# Substitutions in a minibinder against a halobacterial UspA domain

The target, a UspA domain-containing protein from Halobacteria, poses a problem of mixed chemistry. An exposed strand edge offers backbone groups that need hydrogen-bond partners in register, while the neighbouring helix and loops set hydrophobic side chains among charged ones. A binder has to accommodate all of these with one surface.

Target sequence: MYQIVVPVDDDVDRAVAQARYVTELPGDPNEVSVIVAHAYRDTNRTTENPDEESQAVIEAINCLRDAGMAVEQRELYVPVAESILDLTADVDADAIVMSGRKRSPTGKALFGSVTQSVVLDATVPVTVVSVE

Starting binder, 94 residues: SKVTITADLTPDSVTFRWKAKDLKKAQKYLRDGLDIFFKVYAKYDFSDDSTTIVTLDPGKGELIVTLKSENQAKLLKELKDEVIKKSEDWFKNN

This is the structural model for those sequences.
């Protein structure tokens, strides 16, 4: 079983891009297990429905399951980068798939601070998917 | 060389591969390769629907960068040639 940790934020487009990248990996989707990991913000936890899942998480899970992959969900803690690395070690994951954002033509690297920390410290392959 | 770079070009994409021989220094060398890619990429105006996929594998000492931008073959070739040249120049001297 090839196990992938997919940390998603609240942006639906980024989460779907990460999930689609995973579904397009070569091989048998039956041999892939995905952990969709999310850190709920304090504002999200103050909603009248504190157990409500993020739409980004829902859409990522749906995309992966529709492709035939096994999918679990896990909650991340703060600091988020440490939580991602701890989760990766705890489940003995084979890879991490992060999101980024498209930079301007004159801009800096596409990585936010969490993504940069994970890329720097991970002991397994990290893929960063960046879209418009 | 400390780091080798290769690239595969199609009409719709370019994929770069940096390979570091010294795994103890691989993260530094591969970050340098990635910085070169983004500095060169910033000079070009690819379409809004382009995507960039970066994979850094510390255990293999490998960085893979794929830029997908449909029907941009001339820009992709120019980017390819410049990224390769700047990478080779950098790692020859550093």
């Amino acid at each position: 079983m090839y196990q992938i940790v997919v940390p998603v934020d609240d942006d639906v487009d980024r989460a779907v891009a990460q999930a689609r990248y995973v579904t397009e990996l070569p091989g048998d989707p039956n041999e892939v297990s995905v952990i969709v990991a999310h850190a709920y913000r304090d504002t999200n936890r103050t909603t009248e429905n504190p157990d409500e899942e993020s739409q980004a998480v829902i859409e990522a899970i749906n995309c992966l399951r529709d492709a035939g992959m096994a999918v679990e969900q896990r909650e991340l803690y703060v600091p988020v980068a440490e939580s991602i690395l701890d989760l990766t070690a705890d489940v003995d994951a084979d890879a991490i798939v992060m999101s980024g954002r498209k930079r301007s033509p004159t801009g800096k690297a596409l990585f936010g601070s969490v993504t940069q920390s994970v890329v720097l410290d991970a002991t397994v392959p990290v893929t960063v998917v960046s879209v418009e | 060389s400390k780091v080798t770079i290769t690239a595969d070009l199609t009409p719709d994409s370019v994929t770069f591969r940096w390979k570091a021989k010294d795994l103890k220094k691989a993260q530094k060398y591969l970050r340098d390769g990635l910085d070169i890619f983004f500095k060169v990429y910033a000079k070009y105006d690819f379409s809004d629907d382009s995507t960039t996929i970066v994979t850094l594998d510390p255990g293999k000492g490998e960085l893979i960068v794929t830029l997908k931008s449909e029907n941009q073959a001339k820009l992709l070739k120019e980017l390819k040639d410049e990224v390769i040249k700047k990478s080779e120049d950098w790692f020859k001297n550093n």

At the start, binder strand 3 pairs with the target's edge through the backbones of T52, V54 and L56, while binder helix 1 lies against target F111 and L120. Each variant is compared with the baseline, meaning the best design up to that point. All structures and outcomes here are computed predictions rather than measurements, so real binding may differ.

## I53->V

Binder I53, on strand 3, rests against target Y21. The I53->V variant is predicted to bind about equally well. Valine still reaches the ring, which suggests that the extra carbon of isoleucine adds little. The baseline keeps I53.

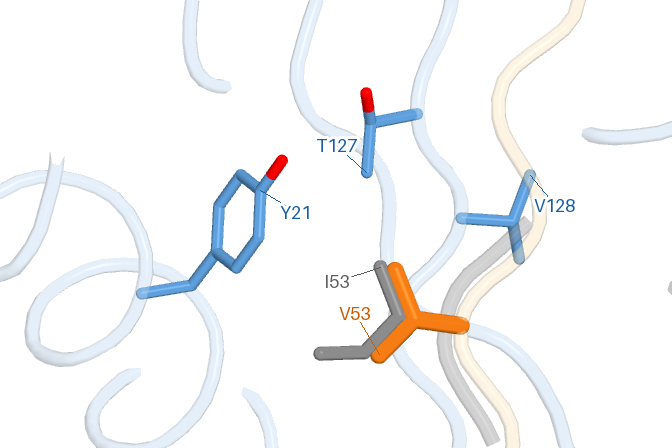
I53->V near target Y21, T127 and V128, with the old side chain gray, the new one orange and target residues blue. Here and below, any dashes link polar atoms that lie close in one sampled model; the discussion ignores those that don't recur across predictions.

## L34->S/I53->K

Binder L34, on helix 1, lies against target F111, and I53 against target Y21. On this prediction, the pair would make binding much weaker. S34 only grazes target L110 and F111, while K53 stays on Y21. Lost hydrophobic packing at position 34 is a plausible cause, but the lysine's share cannot be separated out.

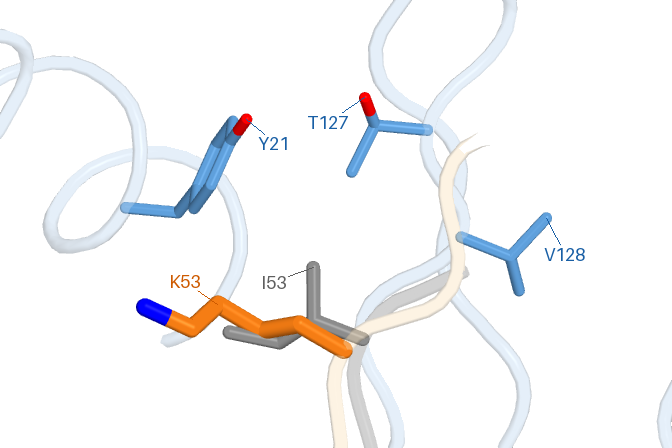
I53->K beside target Y21, T127 and V128.

## T51->S

Binder T51, on strand 3, has only marginal contact with target S130 and V131. The short version for T51->S: better predicted binding. Serine lacks threonine's methyl group and merely brushes S130, so the contacts do not explain the gain. S51 enters the baseline.

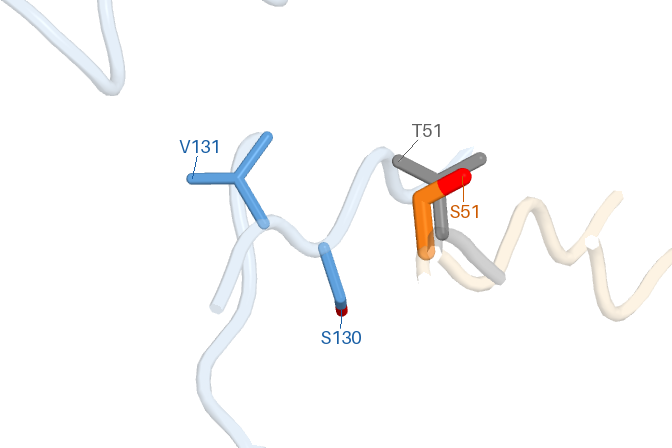
T51->S with target S130 and V131.

## F38->L/T55->N

Binder F38, on helix 1, covers target L110 and F111, and T55, on strand 3, hydrogen-bonds to target T127. Together the substitutions are expected to render the binder more potent, and both are carried forward.

L38 keeps the same hydrophobic partners, while the N55 amide bonds to target Y21 as well as T127. Binder R31 and Y41 also gain hydrogen bonds, to the target's L120 backbone and R103 respectively. The wider polar network may be the reason, though neither substitution is tested alone.

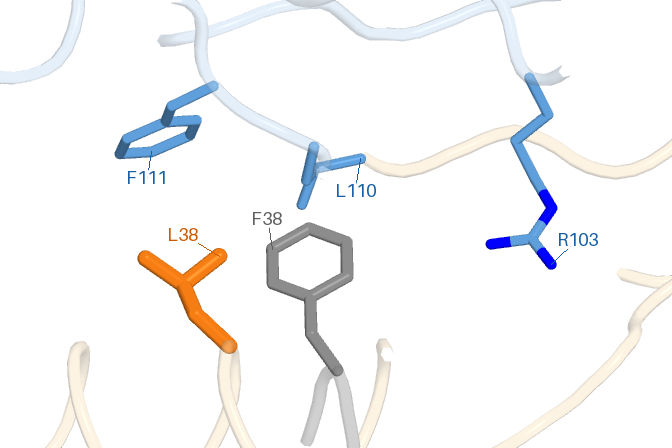
F38->L among target R103, L110 and F111.

## Q27->R

Binder Q27, on helix 1, hydrogen-bonds to the backbone of target A122. Set against the baseline, Q27->R is modelled as an equivalent binder. Arginine reaches the backbones of both L120 and A122, but the cost of ordering a long side chain may cancel the benefit. Q27 stays.

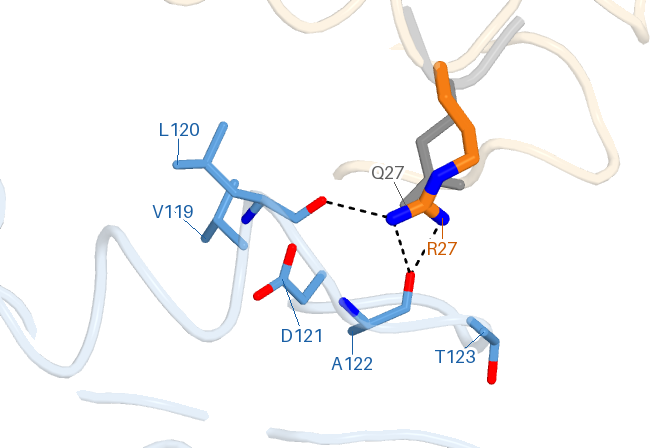
Q27->R along target V119 to T123.

## I53->S

Binder I53 provides a hydrophobic surface for target Y21. The I53->S variant probably binds worse, according to the prediction. Serine leaves Y21, instead touching target V129 and bonding to the S130 backbone. Since valine is tolerated, the likely cost is the loss of nonpolar contact with the ring.

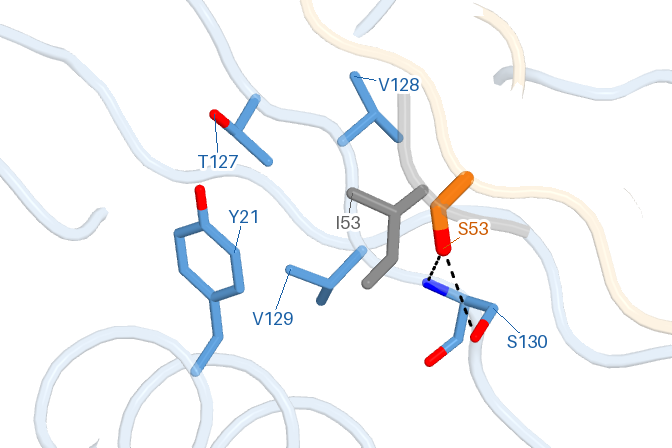
I53->S with target Y21 and T127 to S130.

## T52->I/D57->N

On strand 3, binder T52 pairs with the backbone of target S130 and touches L110, while D57 sits against target P125. As computed, these substitutions would make binding far weaker. Both new residues keep those contacts, but binder Y41 and Y44 lose their hydrogen bonds to target R103. A disturbance near that loop may be responsible, although this pair alone cannot show which substitution matters.

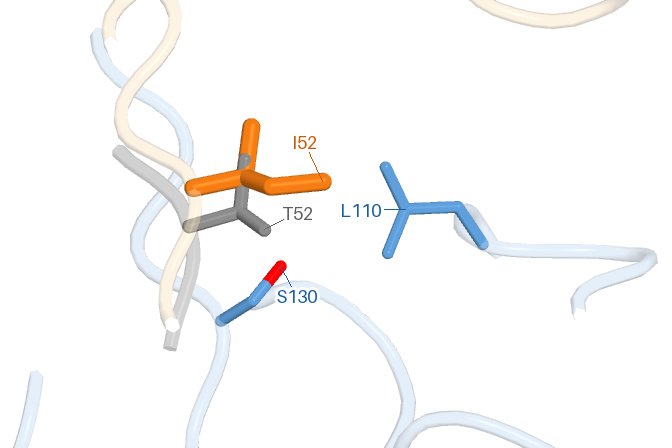
T52->I beside target L110 and S130.

## D45->A

Binder D45, in a loop, forms salt bridges with target R103 and K108. In short, the prediction for D45->A is worse binding. Alanine has no charge and scarcely reaches R103, so the loss probably reflects two basic side chains left without their counter-charge.

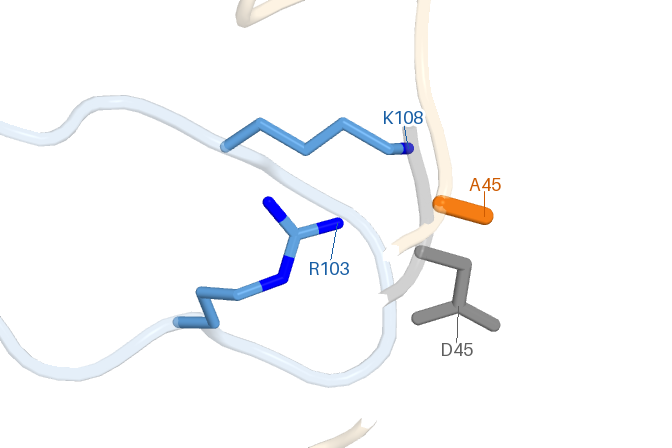
D45->A facing target R103 and K108.

## L56->G

Binder L56, on strand 3, pairs with the backbone of target V126. L56->G is predicted to leave the binder far less potent than the baseline. The pairing disappears, and glycine only skims target V119 and A122. Glycine can form the same backbone bonds in principle, so its flexibility and missing side chain probably loosen this end of the strand.

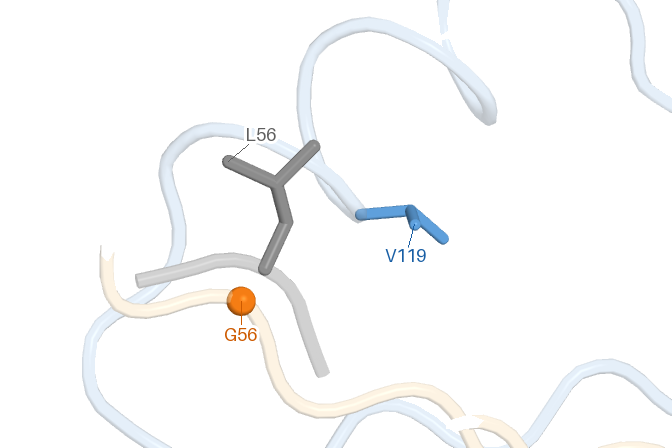
L56->G near target V119, with the old binder laid onto the new pose.

## D48->L/D49->N

Binder loop residues D48 and D49 make only glancing contact with target E132. Against the baseline, this variant is a predicted equal. L48 finds no stable partner and N49 remains peripheral. Removing two acids near a target glutamate brings no net benefit, perhaps because they lie mostly in solvent. Neither substitution is kept.

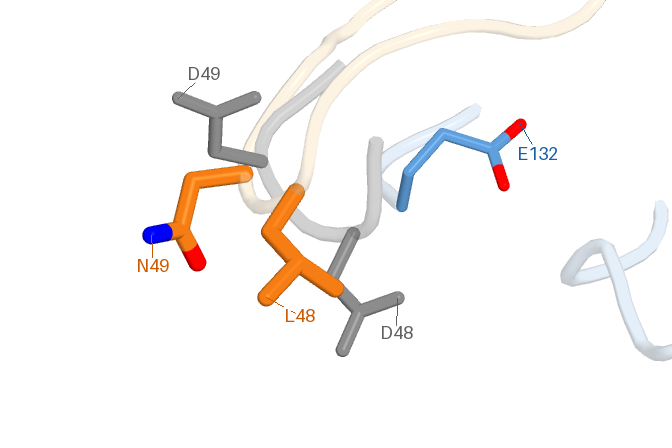
D48->L/D49->N near target E132.

## L34->I/S51->W

Binder L34 contacts target F111, and S51 sits against target V131. The L34->I/S51->W variant is expected to bind far worse. The binder shifts, with W51 lying on target F111 and V128 and I34 only brushing V119 and L120. The bulky indole may force the move, though a beta-branched residue in the helix could also contribute.

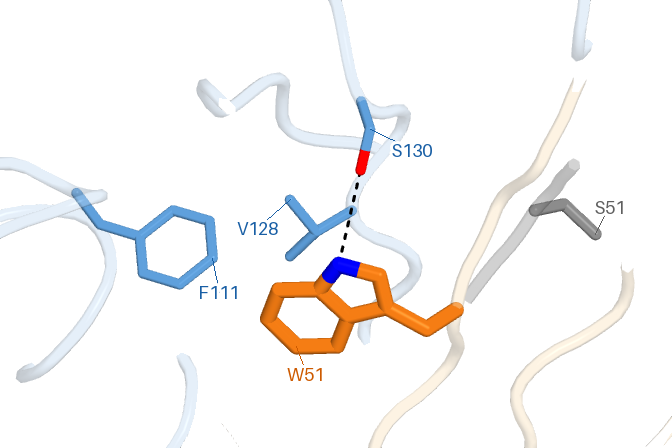
S51->W with target F111, V128 and S130, the old binder laid onto the new pose.

## T52->I

Binder T52, which touches target L110 and pairs with S130, now changes alone. On this prediction, T52->I would weaken binding greatly, so the earlier loss does not require D57->N. Isoleucine keeps the backbone pairing but loses L110, and binder L38 comes off target F111. A larger side chain without the hydroxyl seems to fit this position poorly.

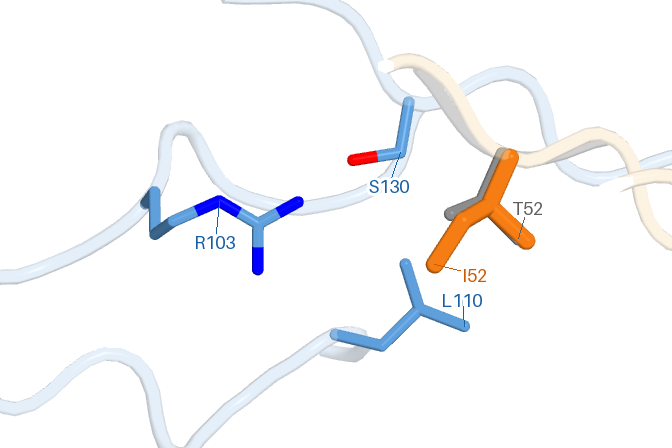
T52->I among target R103, L110 and S130.

## S51->P

Binder S51 meets target V131, just ahead of the paired stretch of strand 3. The short version for S51->P: much worse binding is predicted. Proline holds no lasting target contact. Its ring restricts the backbone and removes the amide hydrogen, which probably suits this strand badly.

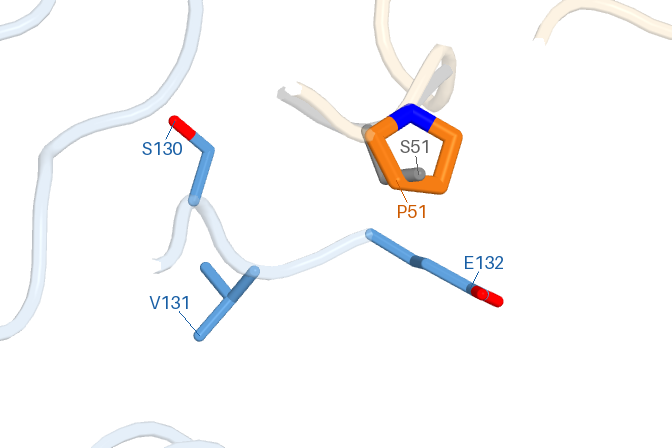
S51->P alongside target S130, V131 and E132.

## L38->Q

Binder L38 presses on target L110 and F111 from helix 1. The modelling suggests that L38->Q may render the binder more potent, and it joins the baseline.

Glutamine retains the F111 contact and adds a hydrogen bond to target Q116, while binder R31 gains a salt bridge with target D121. Position 38 appears to lie at the rim of the hydrophobic patch, where a nonpolar stem with a polar tip can serve both kinds of neighbour.

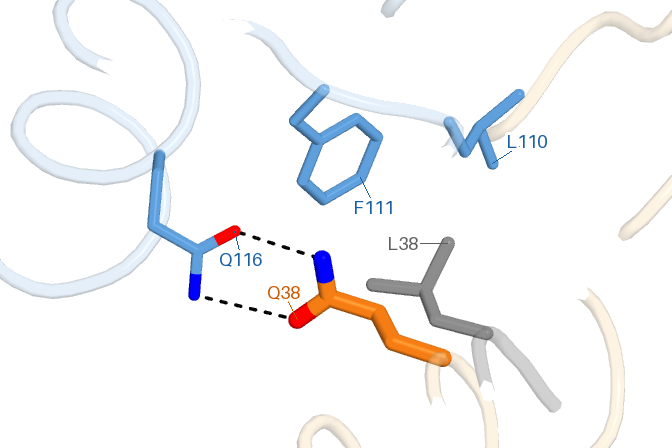
L38->Q with target L110, F111 and Q116.

## V54->H

Binder V54, central to strand 3, pairs with target V128 and touches L110. Set against the baseline, V54->H is a far weaker binder in the prediction. The binder adopts a different pose, with histidine against target P125. The larger, polar ring probably cannot fit the space that valine occupies.

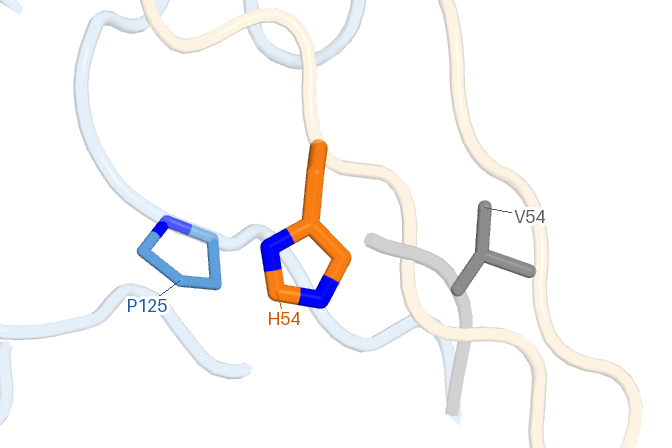
V54->H near target P125, with the old binder laid onto the new pose.

## Q27->N

In this baseline, binder Q27 lightly contacts target L120, D121 and A122. The Q27->N variant is predicted to bind worse. The shorter amide grazes only L120, and binder R31 loses both its bond to the L120 backbone and its salt bridge with D121. The cost may therefore be indirect, arising a helical turn away.

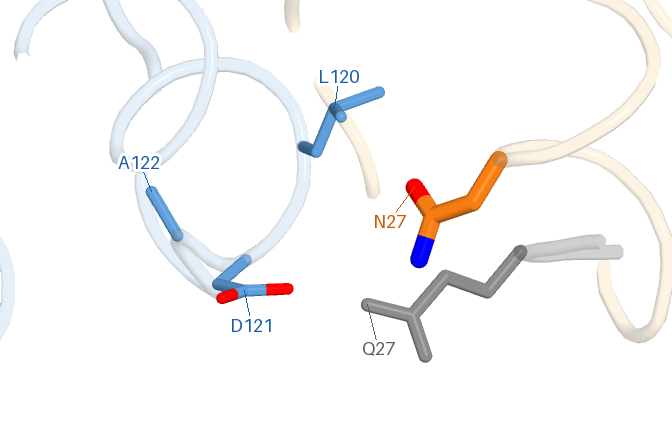
Q27->N beside target L120, D121 and A122.

## S50->D

Binder loop residue S50 hydrogen-bonds to target R103 and pairs with the E132 backbone. As modelled, S50->D would make binding no different. Aspartate gives up the R103 bond but keeps the pairing and lies against E132. Gains and losses along helix 1 may also offset each other. S50 stays.

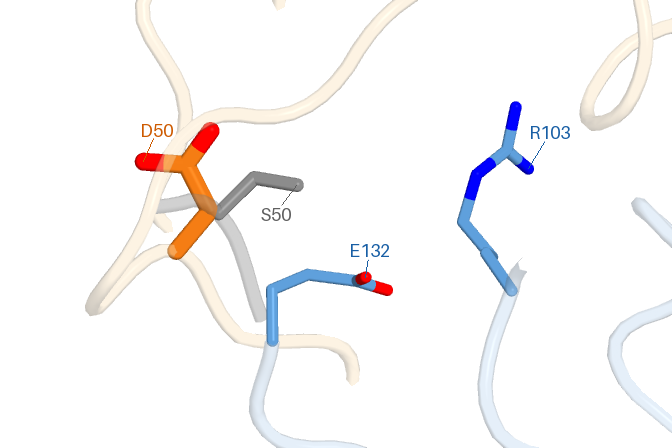
S50->D with target R103 and E132.

## Y41->Q/T52->L

Binder Y41, on helix 1, and T52, on strand 3, both touch target L110, and T52 also pairs with S130. In brief, expect worse binding. The new residues preserve those contacts, and Q41 adds bonds to target R103 and the K108 backbone, but binder L34 and L56 lose target V119. Given T52->I, extra bulk at position 52 is a reasonable suspect, though neither substitution is isolated.

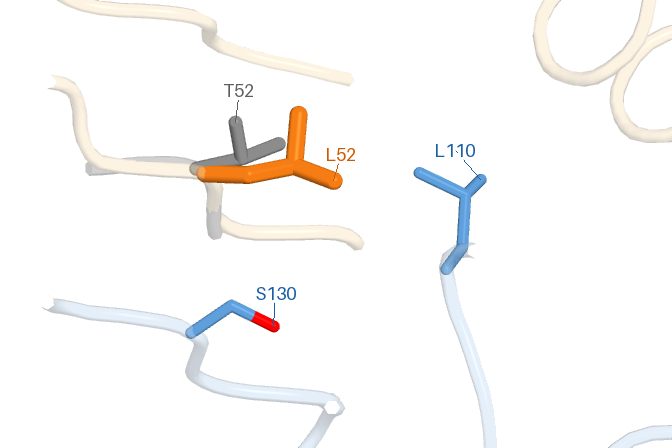
T52->L beside target L110 and S130.

## V54->I

Binder V54 lies against target L110 while its backbone pairs with V128. V54->I is computed to leave the binder about as potent as the baseline. Isoleucine keeps both contacts and reaches target F111, but binder T52 loses L110, apparently an even trade. V54 stays.

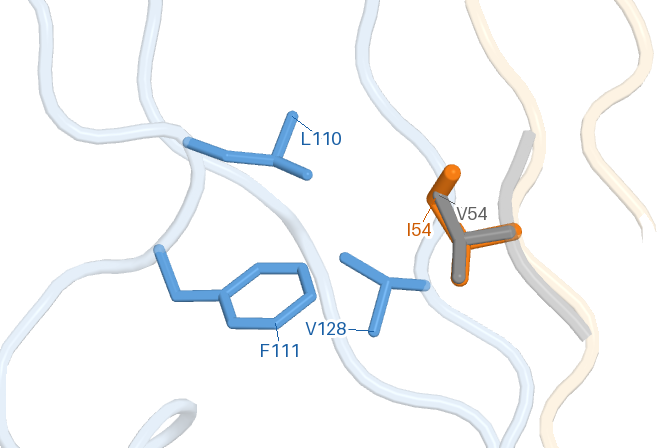
V54->I among target L110, F111 and V128.

## The design with T51->S/F38->Q/T55->N

The best design overall is the baseline established by L38->Q, which also carries S51 and N55. It is predicted to bind far better than the start, and its interface is modelled with confidence.

Final sequence: SKVTITADLTPDSVTFRWKAKDLKKAQKYLRDGLDIFQKVYAKYDFSDDSSTIVNLDPGKGELIVTLKSENQAKLLKELKDEVIKKSEDWFKNN

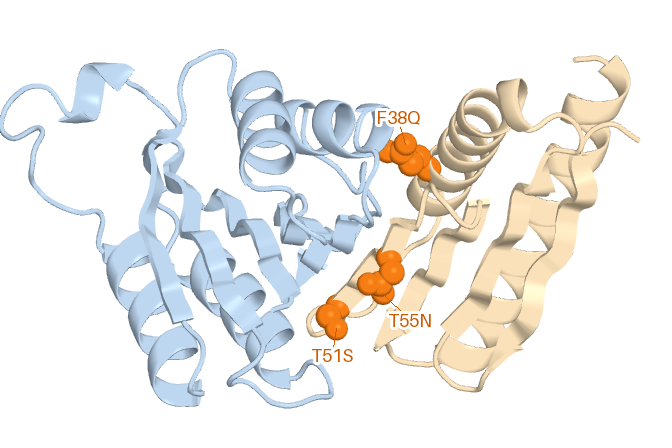
The final complex, with the target pale blue, the binder pale orange and the side chains that differ from the start as orange spheres.

## What this target wants from a binder

The predictions favor an intact strand pairing, with binder positions 52, 54 and 56 bonded to the backbones of target S130, V128 and V126. The side chains there matter too: threonine is preferred at 52, valine or isoleucine at 54, and leucine at 56. Around them, the favored binder residues are a small serine at 51, an aliphatic side chain at 53 against target Y21, and asparagine at 55, whose benefit is seen only together with F38->L.

On helix 1, the best model places binder L34 against target V119, F37 and Y41 against L110, and Q38 between F111 and Q116. Binder R31 engages target L120 and D121, and position 27 does better with glutamine or arginine than with the shorter asparagine. In the binder loop, D45 is worth keeping near target R103 and K108, whereas positions 48 to 50 tolerate the substitutions tried.

The clearest things to avoid are proline at 51, isoleucine at 52, histidine at 54 and glycine at 56, each of which carries a large predicted loss on its own. Both pairs that replace L34 also fare very badly, though the cause is unresolved. An added hydrogen bond is not enough to improve predicted binding, and the variants that do improve all leave the strand pairing in place.